# Mutating a minibinder against a bacterial metal transporter

The target was a divalent metal cation (Fe/Co/Zn/Cd) transporter from Bacillales.

Target sequence: METRLPVLLLHIDVLMEKTISPEKLKEYEELVFSVPEVKRIDRLRARAFGQYVMIDVRVGIPARLSVQEGHDISRKIKQIIMEQHNDVEEVLIHLNPWYEENNNEPMCLDQI

Starting binder: SEEELQEAIEDVLMYAVSVIRRLEKHRARIRGASGREQRRMRREARSYMRNATLLLELVEEVALPSQEGQVRQLRRYHRRAAQLFRQVMQ

Predicted complex (target, then binder):
């Protein structure tokens, strides 16, 4: 029953005593983009639970990469953030496919 | 709204992972800690578990059928947290 949603939101707000500053969010985004295989950030959310920060990030990486390569990229993203920010307790990473033809350039089948 | 609900469930999932990490740290440290520090760690563990359990119960009440996968994941996190909690309290 959705009548309990306000109660849920209230408890979440109590646990997250303050929001992460826009400047800190930009720092996280810049670190994520420093990983060469990251072509797009689809979403980055950060929440402080007391003195610790949790990050949930969704990134586009080339669709042609293997599962192992995706795993390695996730580890790189997590490592670079946590090395720079001691208060980050964990980074939850979601990988989405990114296709080189996207945006303003059409795919050309005779390129390879 | 459905967007608010989805973000709330994601926040609860993040909190559950945070609880797991904190309980892992307590489990690793509690045997070597002073009696005072052991009491502090156990008090904190109770608070983490109470909050995690309340949040799971609320999510179960409000989640839509489309979110059942996330609810199952939250139950898995909660089960892991409960296992760690028992080890800290033992």

All structures and binding outcomes here were computed predictions rather than measurements.

## The N-terminal stretch of helix 1

The first step was L5I in binder helix 1, where Leu5 rested against the target's own Leu5. The mutation left predicted affinity about unchanged. Isoleucine kept the same contact, so either aliphatic shape seemed acceptable. The starting design remained the running best.

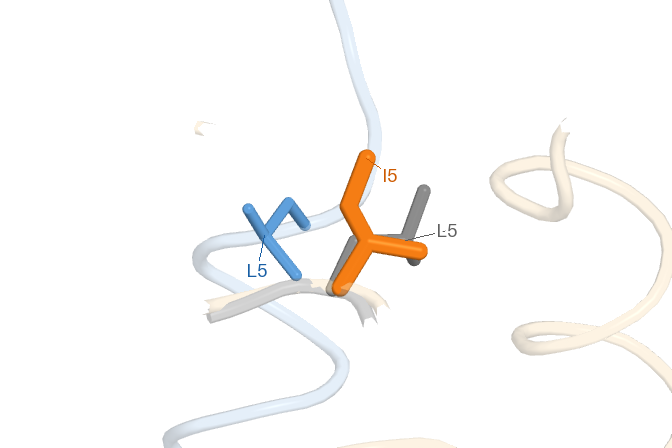
L5I beside target Leu5, with the old side chain in gray, the new one in orange and the target in blue. Here and below, any dashes link polar atoms that lie close in one sampled model; the text counts only contacts that most of the models share.

Next came D11S with K25P. Binder Asp11 touched target Ile12 and formed salt bridges with Arg45 and Arg47, while binder Lys25 only grazed target Tyr52 and Glu89. Predicted affinity after the pair was sharply reduced, and no reliable bound structure emerged. Either the lost charge or a helix-distorting proline could have been responsible.

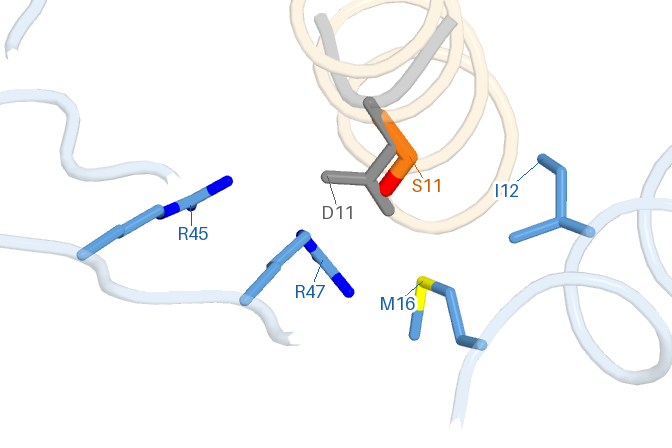
D11S with target Ile12, Met16, Arg45 and Arg47.

E4R was paired with M14S. Binder Glu4 brushed target Leu9, and binder Met14 lay against Arg47, Phe49 and Met54 on the target's strands. With both applied, binding was expected to weaken greatly. The binder had no convincing placement, plausibly because serine was too small and polar to replace methionine, though E4R may have contributed.

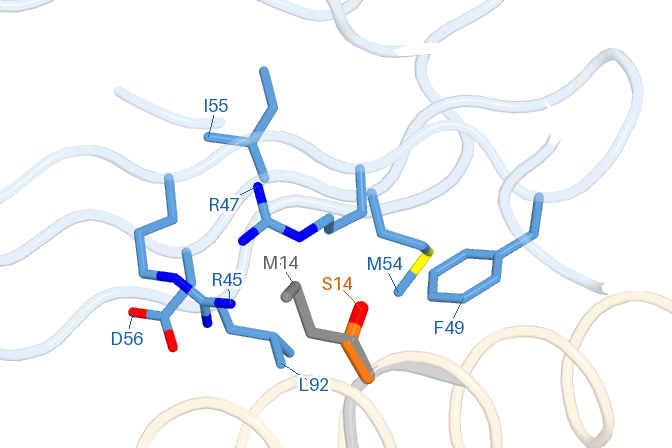
M14S laid onto the earlier design's pose, near target Arg47, Phe49 and Met54.

The following step combined E10Q and L55H. Binder Glu10 formed salt bridges with target Arg43, Arg45 and Arg58, and Leu55 in binder helix 2 touched target Leu15. The pair hurt modelled binding. Gln10 hydrogen-bonded to target Arg43 and Arg45, His55 shifted to target His11, and binder Asn51 and Val59 lost their contacts with the target helix. Both weaker charge pairing and looser packing were plausible causes.

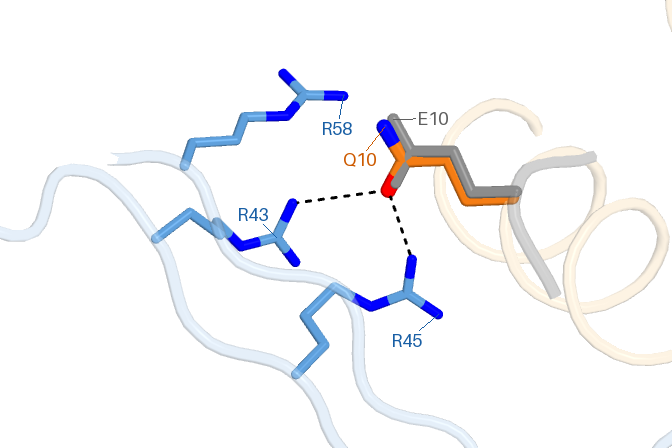
E10Q with target Arg43, Arg45 and Arg58.

M14P on its own replaced the methionine lying across target Arg47, Phe49 and Met54. Where it was made, predicted affinity fell steeply, with no dependable complex. Proline probably both emptied that contact and disrupted the helix's backbone hydrogen bonds.

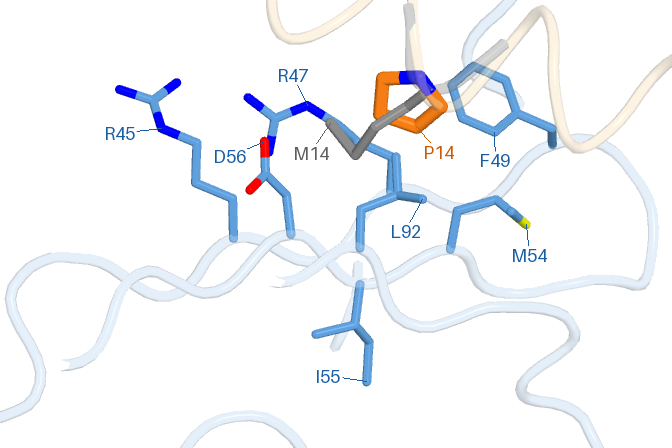
M14P among target residues including Arg47, Phe49 and Met54.

E4M and Y15K changed the glutamate skimming target Leu9 and the tyrosine packed against target Leu15 and Phe49. Together they lowered predicted affinity a great deal. Met4 remained peripheral, while Lys15 kept target Phe49 but lost Leu15. That suggested the aromatic ring mattered, although neither mutation was tested alone.

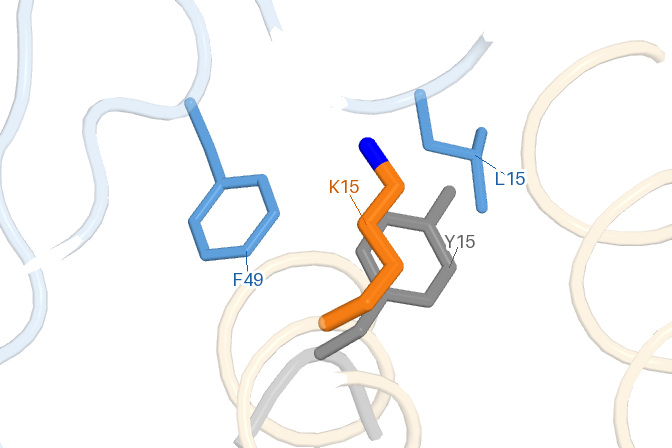
Y15K with target Leu15 and Phe49.

## Helix 1 against the target's strands and loops

K25R changed the binder lysine at the fringe of target Tyr52 and Glu89. Computed affinity afterwards was about the same, so the starting design was still the running best. Arg25 gained packing against Tyr52 and a salt bridge to Glu89, but these contacts brought no clear benefit.

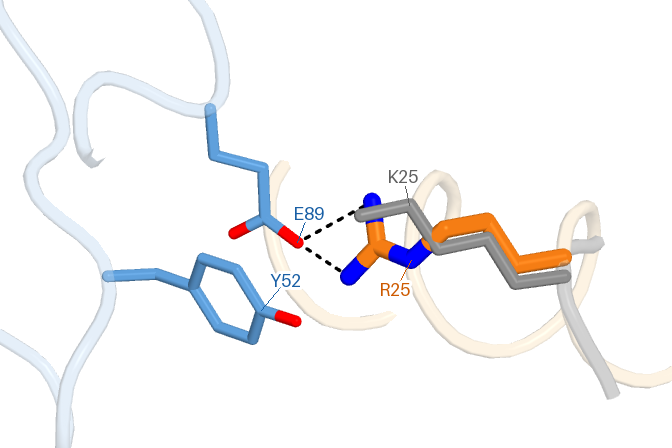
K25R with target Tyr52 and Glu89.

V17I came with L54I. Binder Val17 touched target Met54, Glu90 and Leu92, and Leu54 in binder helix 2 touched target His11. With both applied, binding was expected to strengthen, and this variant became the running best. Ile17 contacted target Met54 and Leu92 without Glu90, Ile54 kept His11, and binder Glu7 switched its salt bridge from target Arg43 to Arg47. The larger Ile17 may have filled the hydrophobic patch better, but the gain belonged to the pair.

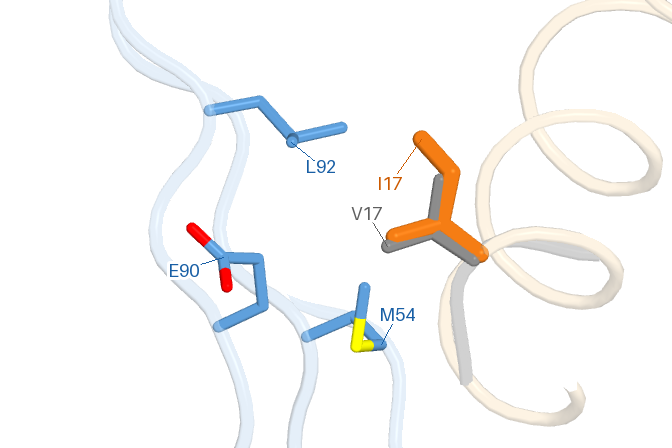
V17I with target Met54, Glu90 and Leu92.

On that background, S18F replaced a serine that touched target Met54 and hydrogen-bonded to Glu89. The mutation helped predicted binding and was carried forward with V17I and L54I. Phe18 packed against target Phe49, Tyr52 and Met54, while binder Arg22 moved its hydrogen bond from the backbone of target Phe49 to Tyr52. Covering this nonpolar patch probably outweighed the lost polar contacts, including binder Glu10's bridge to target Arg45.

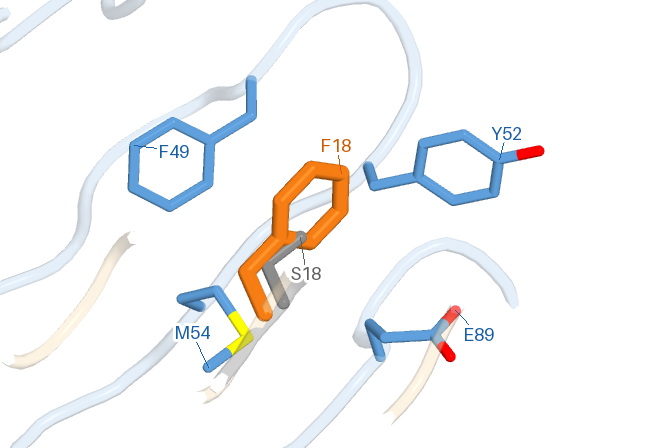
S18F with target Phe49, Tyr52, Met54 and Glu89.

## The target helix and the charged contacts

A8V enlarged a helix 1 alanine that sat against target Leu8. Predicted affinity was roughly preserved, and the running best kept alanine. Val8 also reached target Leu9 and Ile12, but other packing slipped away, including binder Leu55 against target Leu15. The gains and losses may have cancelled.

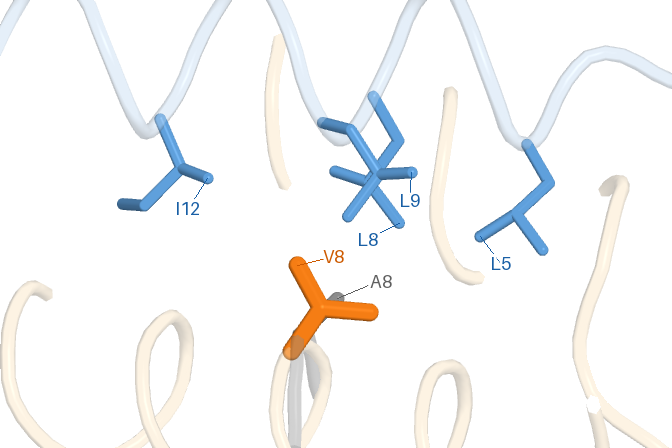
A8V with target Leu5, Leu8, Leu9 and Ile12.

A8W and R22F changed that same alanine and binder Arg22, which hydrogen-bonded to target Tyr52 and formed a salt bridge with Glu89. The pair lowered predicted affinity severely. Trp8 met target Leu9 and Ile12 instead of Leu8, binder Val59 also lost Leu8, and Phe22 retained only packing on Tyr52. Crowding at the target helix and lost polar bonds could both have contributed.

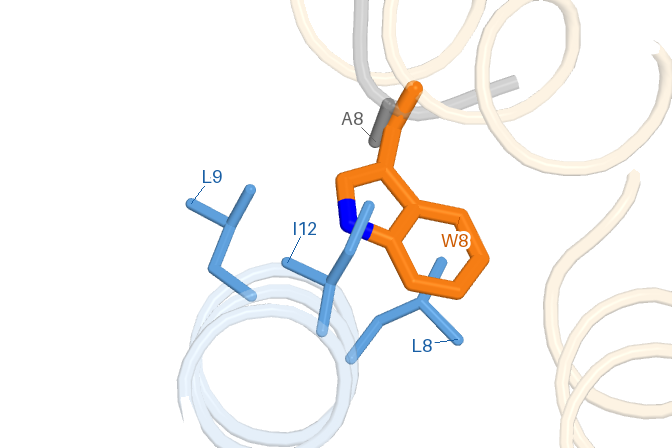
A8W with target Leu8, Leu9 and Ile12.

D11Q was then made with L58I. In the running best, Asp11 touched target Ile12 and Met16 and bridged Arg45 and Arg47, while Leu58 in helix 2 touched target Val7, Leu8 and His11. Modelled affinity after this step was much reduced. Gln11 packed against target Ile12 and Arg47 without salt bridges, and Ile58 traded Val7 for Arg4. Losing the charge was a likely cause, though L58I could not be excluded.

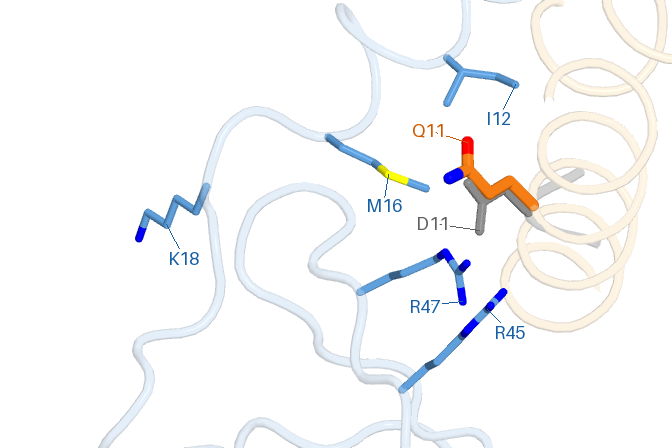
D11Q with target Ile12, Met16, Lys18, Arg45 and Arg47.

R22F was next tested alone, replacing the arginine that engaged target Tyr52 and Glu89. Binding was expected to weaken. Phe22 still lay against Tyr52 but could supply neither the hydrogen bond nor the salt bridge, which probably explained the loss. The drop was smaller than with A8W included, implying that tryptophan had added a penalty of its own.

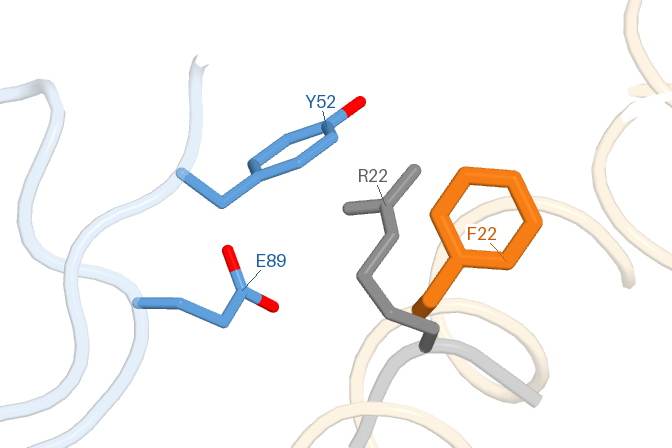
R22F with target Tyr52 and Glu89.

D11R and M14R replaced the aspartate paired with target Arg45 and Arg47 and the methionine resting on target Arg47, Phe49, Met54 and Asp56. The combination badly hurt predicted binding, leaving no trustworthy docked arrangement. Positive charges facing the target's arginines were probably repelled, and methionine's packing may have been lost too.

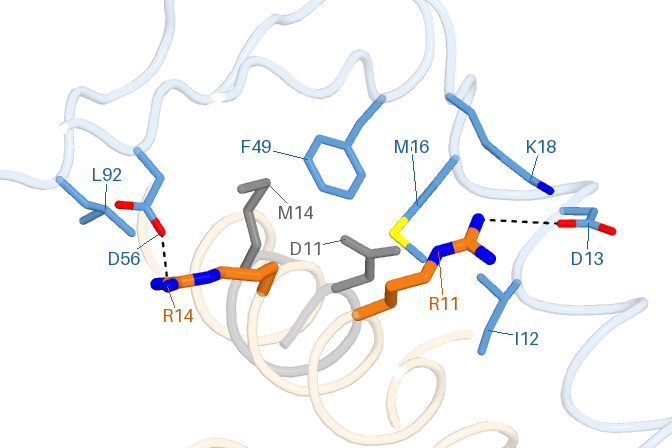
D11R and M14R with target residues including Ile12, Met16, Phe49 and Asp56.

## The binder's periphery and acidic patch

A82Q changed a helix 3 alanine that had no persistent contact with the target. Predicted affinity was essentially preserved, and the mutation was not kept. Gln82 made no lasting contact either, as expected for a position outside the interface.

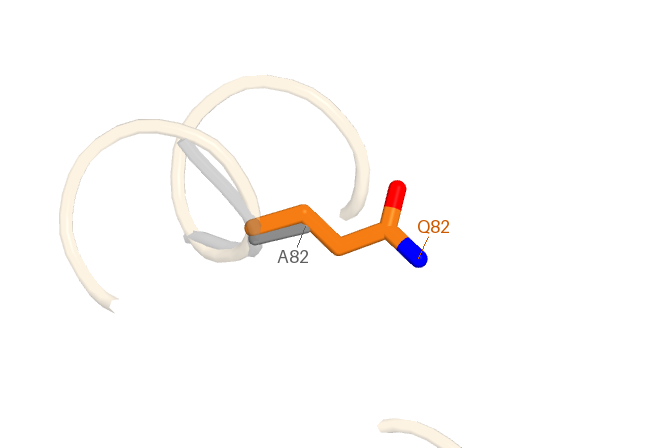
A82Q, with no target residue near enough to be drawn.

Y48I and E61S both lay in binder helix 2, where Tyr48 grazed target Tyr52 and Glu61 formed a salt bridge with target Arg4. They left computed affinity about level, and the running best stood. Ile48 made no stable contact, and Ser61 touched Arg4 without the bridge. That bridge may have been dispensable, or offset by new contacts such as binder Glu44's hydrogen bond to target Tyr52.

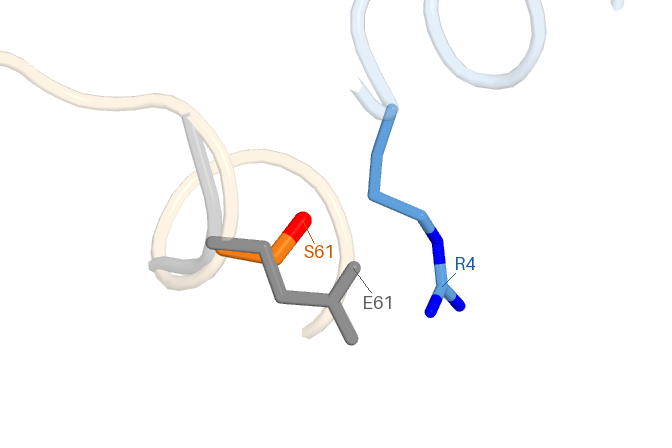
E61S with target Arg4.

D11E lengthened the acidic side chain that touched target Ile12 and Met16 and bridged Arg45 and Arg47. Predicted affinity after the mutation was reduced. Glu11 kept Ile12 and Arg47 but lost Met16 and Arg45. Binder Glu7 also lost its bridge to target Arg47, although binder Glu10 regained Arg45. Aspartate's shorter reach apparently mattered along with its charge.

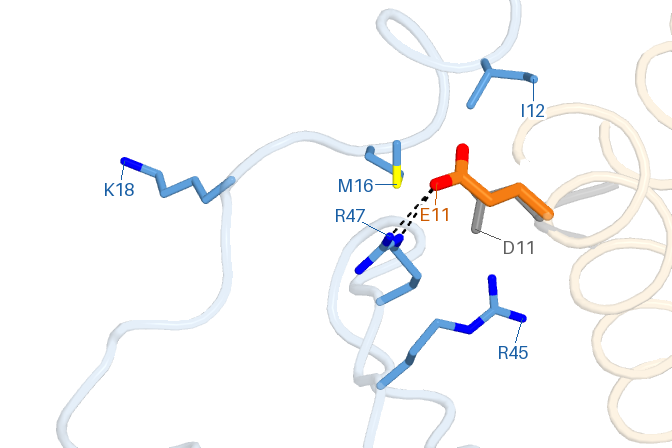
D11E with target Ile12, Met16, Lys18, Arg45 and Arg47.

E7M and I17L changed the glutamate bridging target Arg47 and the isoleucine against target Met54 and Leu92. With both applied, binding was expected to weaken. Met7 leaned on target Arg45, and Leu17 added a contact with target Glu90. The missing salt bridge or leucine's different branching could have accounted for the decline.

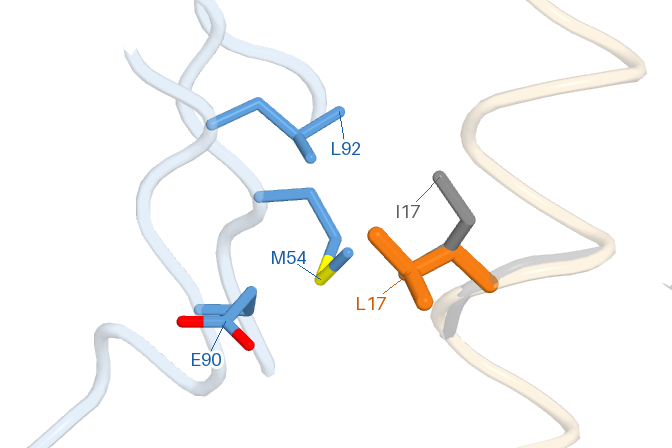
I17L with target Met54, Glu90 and Leu92.

## The whole interface

The best design carried V17I, L54I and S18F, and was predicted to bind far better than the start.

Final binder: SEEELQEAIEDVLMYAIFVIRRLEKHRARIRGASGREQRRMRREARSYMRNATILLELVEEVALPSQEGQVRQLRRYHRRAAQLFRQVMQ

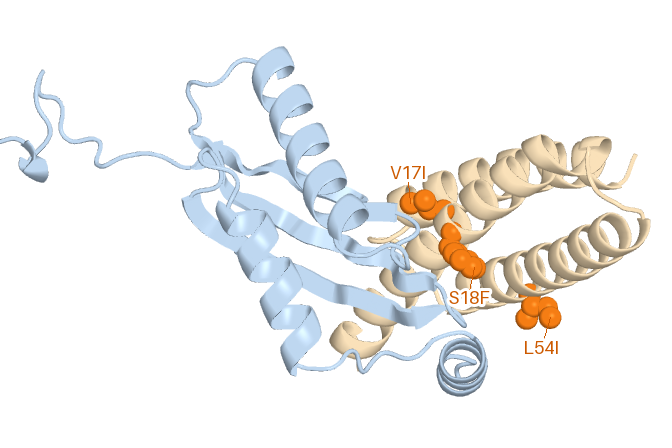
The final complex, with the target in pale blue, the binder in pale orange and side chains that differ from the start as orange spheres.

The predictions favored a hydrophobic face on binder helix 1 against the target's strands. The clearest gain was an aromatic at position 18, covering target Phe49, Tyr52 and Met54. Binder Met14, Tyr15 and Ile17 completed that face, although Ile17 was only tested alongside Ile54. Aliphatic residues at binder positions 54, 55, 58, 59 and 62 lined the target helix.

They also favored matched charges: binder Asp11 in particular, probably supported by Glu7 and Glu10, facing the target's strand arginines, and binder Arg22 engaging target Tyr52 and Glu89. Binder position 8 suited a small side chain, while positions 5, 25, 48, 61 and 82 tolerated some changes without clear gain.

The predictions argued against proline within helix 1, tryptophan at position 8, small or charged replacements for binder Met14 and Tyr15, phenylalanine at position 22, and neutralizing, reversing or lengthening binder Asp11.